Designing a nanobody against a cupin domain protein

The target is a cupin domain protein from Coriobacteriia, and the sequence used here may be just one domain of it. The site consists mostly of strands and loops, with hydrophobic side chains set among polar and charged ones.

Target sequence: MGLRNLPTDVARTLTSLIDDAEPGRISSCSLTRLSDACQITLLSFAAGESVSDEEYPADTMYYLLEGCASITFAQEGRAPVPLAAGEVFLVPAGVRHAVEPAGAIKLLQLSL

Starting nanobody, 125 residues: DVQLVESGGGLVQPGGSLRLSCAASGFKGPIIHMGWFRQAPGKEREFIGAIGKNKDRVYYADSEQGRFTISRDNSKNTLYLQMNSLRPEDTAVYYCAKIRFFPGIGLLGGGIAYWGQGTLVTVSS

The two are predicted to dock like this:
Amino acid sequence: MGLRNLPTDVARTLTSLIDDAEPGRISSCSLTRLSDACQITLLSFAAGESVSDEEYPADTMYYLLEGCASITFAQEGRAPVPLAAGEVFLVPAGVRHAVEPAGAIKLLQLSL
Amino acid sequence: DVQLVESGGGLVQPGGSLRLSCAASGFKGPIIHMGWFRQAPGKEREFIGAIGKNKDRVYYADSEQGRFTISRDNSKNTLYLQMNSLRPEDTAVYYCAKIRFFPGIGLLGGGIAYWGQGTLVTVSS
Repeated sequence: MGLRNLPTDVARTLTSLIDDAEPGRISSCSLTRLSDACQITLLSFAAGESVSDEEYPADTMYYLLEGCASITFAQEGRAPVPLAAGEVFLVPAGVRHAVEPAGAIKLLQLSL
Repeated sequence: DVQLVESGGGLVQPGGSLRLSCAASGFKGPIIHMGWFRQAPGKEREFIGAIGKNKDRVYYADSEQGRFTISRDNSKNTLYLQMNSLRPEDTAVYYCAKIRFFPGIGLLGGGIAYWGQGTLVTVSS
């Protein structure tokens, strides 16, 4: 297990490690190997992009680096959770959810 | 029994194009997320991109910008990878997968439900 795609010479912001996604896309940059049990991923959403129907077998932390988003839930009656830059939210294993940006965002996703 | 079968691999010259297909069978109900991965000789398997069920929205690894296009035909349960401007470093076995979860690459934590057998792409200079 080992971290990848991180600087070892000069410190950099996490947002500088992934480019803004092209229009109509979500881009990802993995900071871990595919074989690792713990997965850490940088994500860049172009404005108007979202993901839905997410459910992970592991606890998943979302740390919003740039922009604004909401986390919404499939559970009827559950209110969305707003997420601003610098904020973090944990979605427990097995909880169906979506990430709904308000414009372009960058975020760090950790699944363990 | 669930199966994912890749096809369309082969030998291609640098600068060429190739279209891979992944036929899915044995699934009960809609396939939510599908994706493409590759493994070059001596390297770890790496994510290329994925596509969701309800939209043609496609997610690409940052390193794969611009040359590859993923699409799917839900009526045929088939996933496609169009590869253009191929280079020798694109030589790898290409795998399709049913991805249980997205957008992250939490693949070994249960994110991959099923793998295909792979199809070899060789780009020779």

All structures and outcomes here are computed predictions, untested by experiment. Numbering runs sequentially along each chain and follows no antibody scheme. Residues belong to the nanobody unless assigned to the target. Each mutant is made from, and compared with, the best design so far, called the parent.

The first mutant is I32K in CDR1. The isoleucine's contacts are unknown, since the starting design cannot be placed reliably on the target. The mutant comes out ahead in the prediction and becomes the parent. K32 forms a salt bridge with target D53, and this charge pairing probably helps settle the nanobody in one orientation.

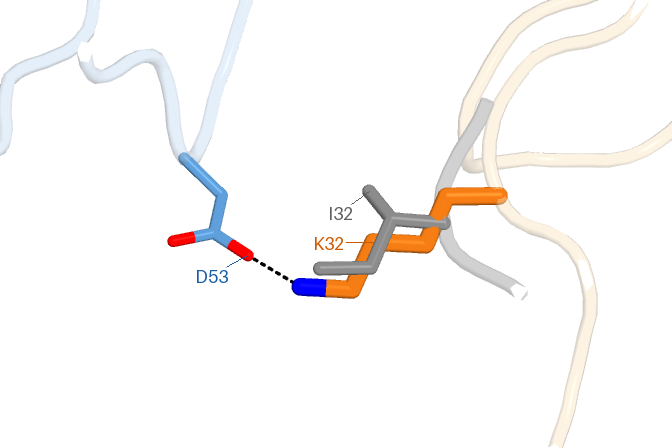
I32K beside target D53, with the old side chain gray, the new one orange and target residues blue. These views use one predicted model apiece and draw its polar contacts as dashes; a bond that most other predictions lack is treated as absent in the text.

K32N/L108F/G109K changes that lysine and two CDR3 residues: L108, which rests against target S35, D36 and A37, and G109, which grazes target P57. The set is predicted to be deleterious, and its placement is uncertain. Asparagine cannot form the salt bridge, which may be part of the cost.

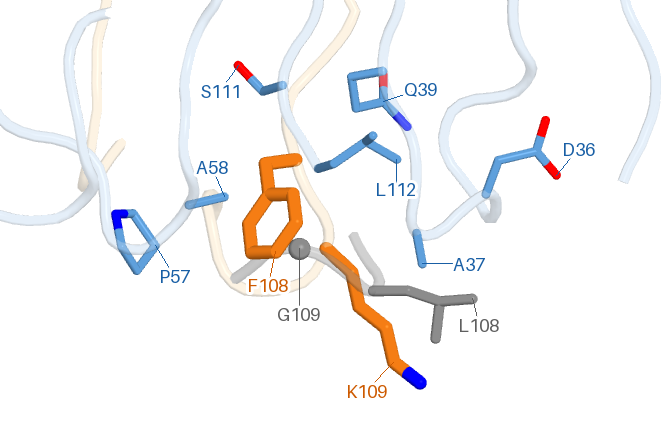
L108F and G109K, overlaid on the parent's pose, near target D36, A37 and P57.

I105N replaces a CDR3 isoleucine in slight contact with target Q39. It comes out far behind in the prediction, with no dependable pose. So light a contact does not explain the loss, though a polar amide may be costly to bury here.

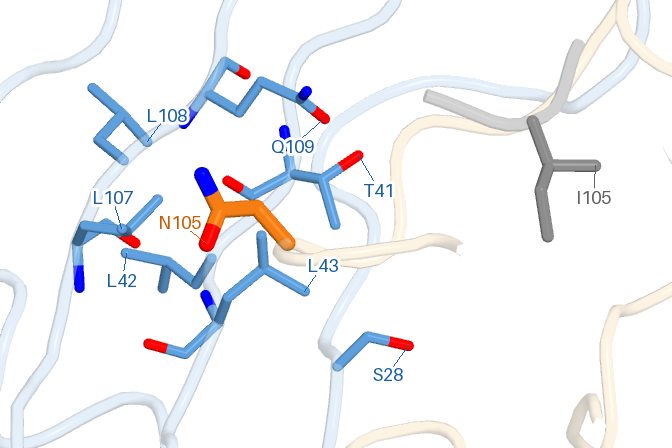
I105N, overlaid on the parent's pose, near target S28, T41 and L43.

In F101Y/P103L/G111Y, all within CDR3, the old F101 lies against target E55, Y56 and P57, P103 brushes target L43, E54, Y56 and Q109, and G111 has no steady partner. The mutant falls behind in the prediction and cannot be placed reliably. Losing both a proline and a glycine could reshape the loop.

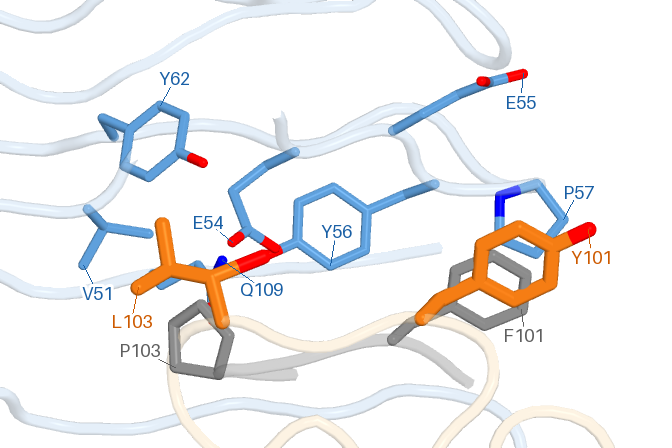
P103L and F101Y near target E54, E55, Y56 and P57.

F101L alone alters the ring that meets target E55, Y56 and P57. It is predicted to be deleterious, leaving the pose unresolved. Leucine is also hydrophobic, so what it lacks may be a flat aromatic face, which suits tyrosine and proline neighbours.

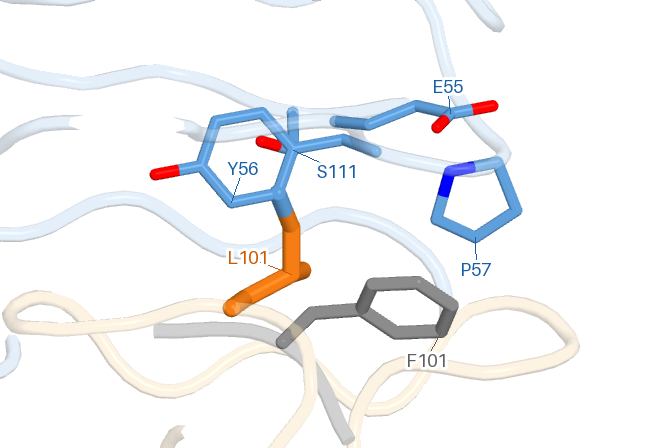
F101L beside target E55, Y56 and P57.

Y59S/F102H/L107E involves Y59 of CDR2, which rests on target I26, and F102, which skims target E54 and Y56. L107 lies against target L34 and shares a backbone hydrogen bond with it. The prediction is strongly deleterious, with no clear pose. More polar side chains are probably poor partners for the two aliphatic target residues.

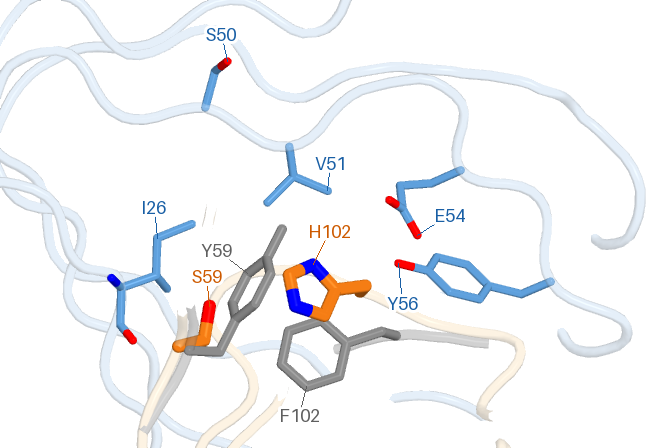
F102H and Y59S, overlaid on the parent's pose, near target I26, E54 and Y56.

F101W/P103N/G106H enlarges the ring on target E55 to P57, replaces the lightly engaged proline, and adds a side chain where G106 grazes target L34 and Q39. This mutant comes out behind in the prediction. Its contacts are uncertain, so crowding is only one possible cause.

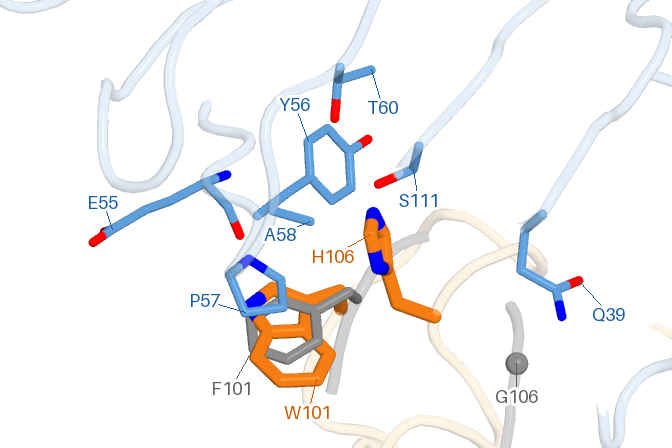
F101W and G106H near target Q39, Y56 and P57.

H33V/F102L/G106A changes H33, which has no steady contact, along with F102 and G106, which lightly meet target E54 and Y56, and target L34 and Q39, respectively. The combination is predicted to be deleterious. No reliable pose emerges, and these faint contacts do not explain why.

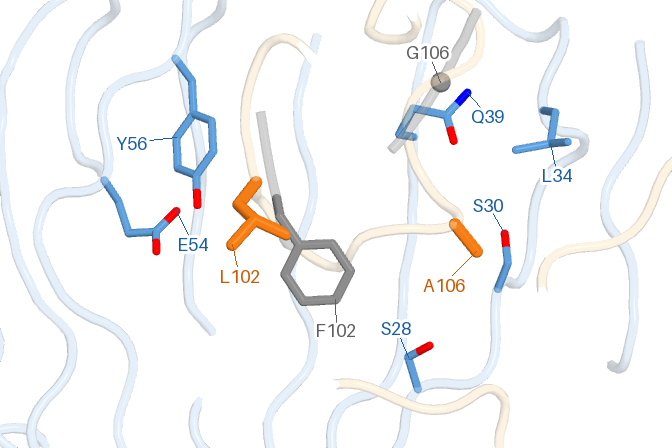
F102L and G106A near target L34, Q39, E54 and Y56.

G109M puts a long side chain where glycine just reaches target P57. The prediction places it behind the parent, without a settled pose. The loop may need glycine's small size or backbone freedom here.

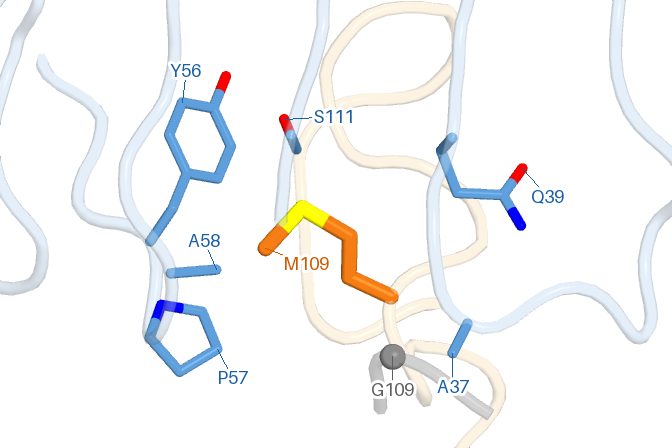
G109M near target Y56, P57 and A58.

R57T/F102G/I105G shortens three side chains. R57 in CDR2 lies against target I26 and S50 and hydrogen bonds to the latter, while F102 and I105 make only their light contacts. The result is predicted to be neutral, and the parent stays. T57 now meets target V51, G102 still skims target E54 and Y56, G105 has no steady partner, and L108 loses target D36 and A37. The three old side chains seem dispensable here, unless their effects offset one another.

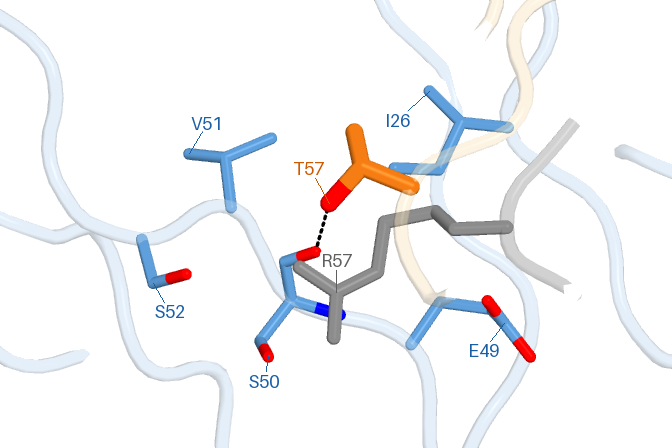
R57T near target I26, S50 and V51.

G106E/L108G/G109W removes the leucine lying on target S35 to A37 and replaces the glycines near target L34, Q39 and P57. It lands far behind in the prediction, with no trustworthy placement. Lost packing and a more restricted loop may both contribute.

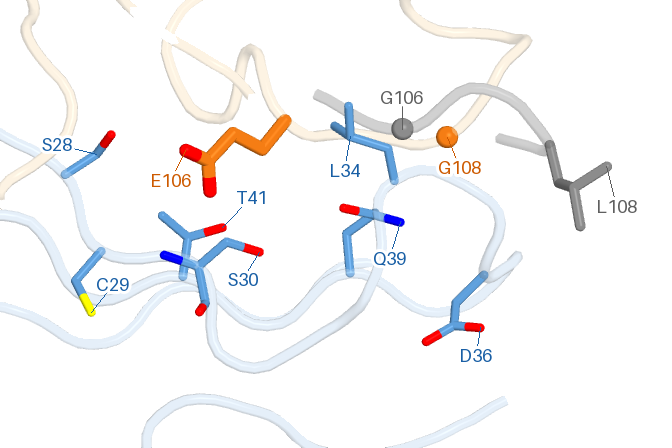
L108G and G106E, overlaid on the parent's pose, near target L34, D36 and Q39.

L108I moves the branch point of the side chain on target S35, D36 and A37. It is predicted to be deleterious, and the pose becomes uncertain. Because the two residues are isomers, shape appears to matter beyond hydrophobicity.

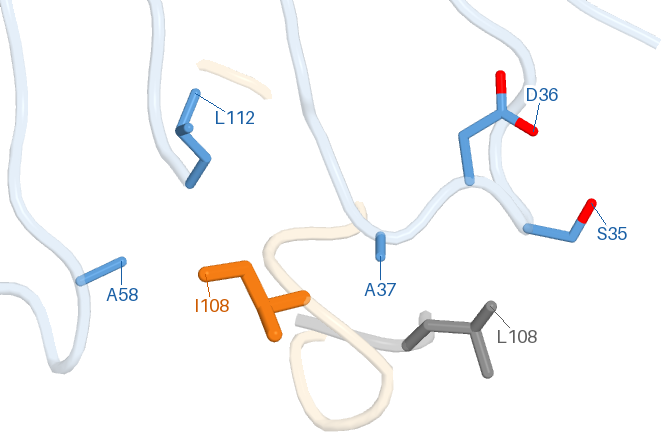
L108I beside target S35, D36 and A37.

Y59W/G104D/G109V enlarges the ring on target I26 and replaces two glycines, G104 brushing target Q39 and Q109, and G109 brushing target P57. The mutant is predicted to be strongly deleterious and has no clear pose. A buried charge at 104 or added bulk at the other positions could be responsible.

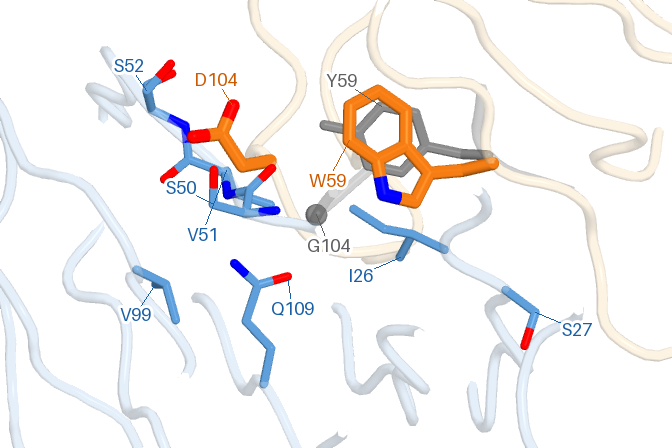
G104D and Y59W, overlaid on the parent's pose, near target I26, S27 and Q109.

G104Y/G106D replaces two glycines that both lightly touch target Q39. It comes out behind in the prediction. Its contacts cannot be read with confidence, but the loop may not accommodate a large ring or an acid.

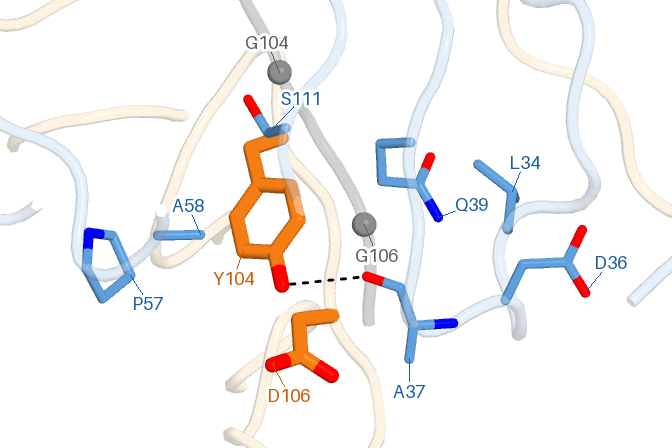
G104Y and G106D near target L34, Q39 and P57.

F102W/P103T/G109W alters three glancing contacts, chiefly around target E54, Y56 and P57. The prediction puts it far behind, with the pose unresolved. Two tryptophans and the loss of proline plausibly distort CDR3.

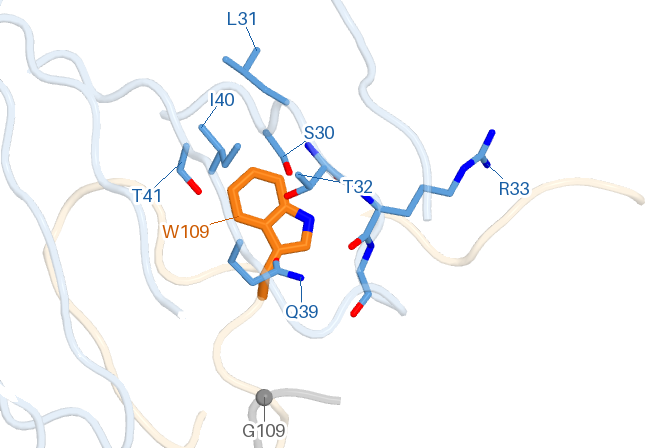
G109W, overlaid on the parent's pose, near target R33, L34 and Q39.

F102Y/G104L adds a hydroxyl to the ring skimming target E54 and Y56, and a side chain beside target Q39 and Q109. The pair is predicted to be deleterious. With no reliable pose, neither replacement can be singled out as the cause.

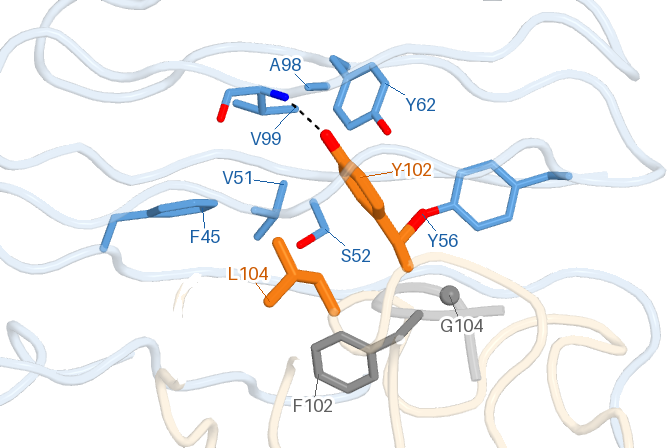
F102Y and G104L near target F45, V51 and Y56.

Y59L/F101Y/G104I changes the tyrosine on target I26, the phenylalanine on target E55 to P57, and the glycine beside target Q39 and Q109. It comes out far ahead in the prediction, and all three replacements pass into the new parent. L59 spreads along target I26, S27 and S28, Y101 keeps the old ring's partners, and I104 fits against target Q39, Y56 and Q109. F102 gains a backbone hydrogen bond to target E54, while L108 loses target D36. Broader packing by two loops is the likely reason, but no replacement is isolated. Note that F101Y, and a similar hydrophobic residue at 104, each appear in an earlier losing mutant.

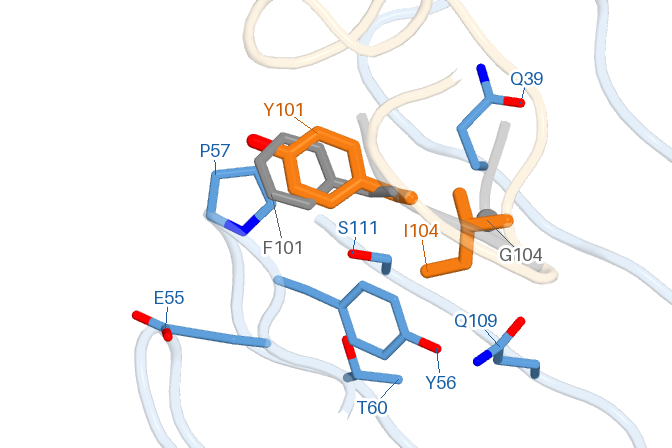
F101Y and G104I near target Q39, Y56, P57 and Q109.

H33Y/G52S replaces a CDR1 histidine that now grazes target E54 and a CDR2 glycine with no steady contact. The pair is predicted to be beneficial and is carried forward. Y33 still only grazes target E54, and S52 has no steady partner. Elsewhere, framework R45 gains contact with target L34 and I104 loses target Q39. The local contacts do not explain the gain, which may reflect a shift in how the nanobody sits.

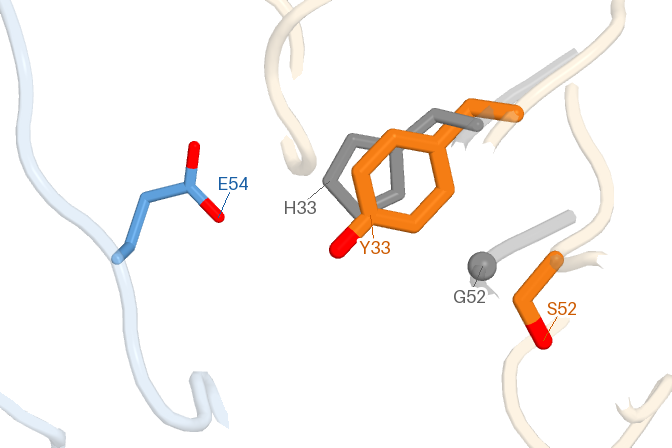
H33Y and G52S with target E54.

K28T/P103R/I105G changes K28, which has no steady contact, and two CDR3 residues. In this parent, P103 rests on target L43 and V51 and makes a backbone hydrogen bond to target Y56, while I105 lies against target Y56, P57 and S111. The mutant comes out far behind in the prediction. T28 remains without a partner, R103 lies against target Y56, and G105 only brushes target S28, T41 and L43. K32 regains its salt bridge with target D53 and I104 reaches target L43 and F45, but L59 loses target S28, Y101 loses target Y56, and L107 loses its backbone bond to target L34. CDR3 seems to rearrange at the expense of these anchors. I105G is also part of the earlier neutral mutant, so either its companions or the changed parent may account for the difference.

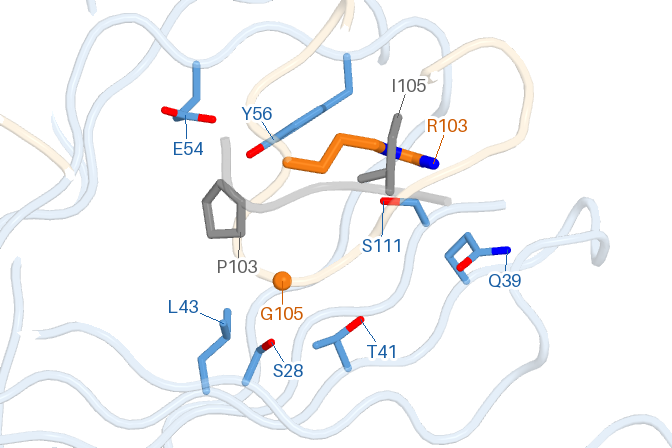
P103R and I105G near target S28, T41, L43 and Y56.

The best design overall is I32K/H33Y/G52S/Y59L/F101Y/G104I, which comes out far ahead of the start in the prediction and has a confidently modelled interface.

Final sequence: DVQLVESGGGLVQPGGSLRLSCAASGFKGPIKYMGWFRQAPGKEREFIGAISKNKDRVLYADSEQGRFTISRDNSKNTLYLQMNSLRPEDTAVYYCAKIRYFPIIGLLGGGIAYWGQGTLVTVSS

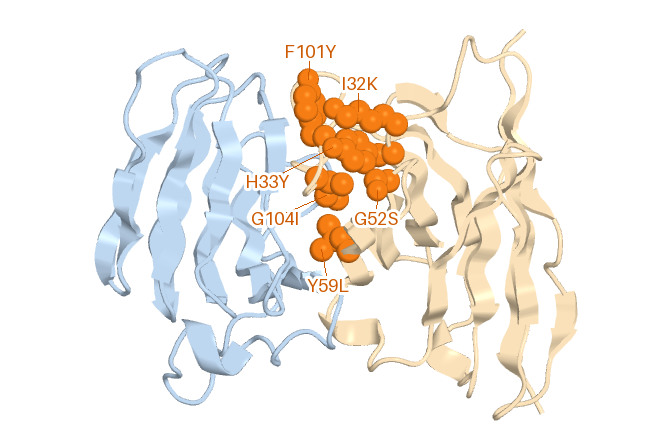
The whole final complex, with the target pale blue, the nanobody pale orange and side chains that differ from the start as orange spheres.

The predictions favor a binder that combines hydrophobic packing with backbone hydrogen bonds on three patches. Along target I26 to S28, L59 and F102 supply packing while V58, Y60 and D62 pair with the target backbone. Around target Y56 and P57, the favored arrangement is an aromatic ring at 101, proline at 103 and isoleucine at 105. At target R33 to A37, L107 bonds to the backbone and packs alongside L108, while framework F37 and R45 meet target L34 and E44 forms a salt bridge with target R33.

Lysine at 32 is favored for establishing a pose, although its salt bridge is absent from the final model. Y33, S52, L59, Y101 and I104 are supported only in combination. Single replacements argue against leucine at 101, asparagine at 105, isoleucine at 108 and methionine at 109. Less directly, the predictions also favor keeping the glycine at 106 and avoiding new charges or tryptophans in CDR3.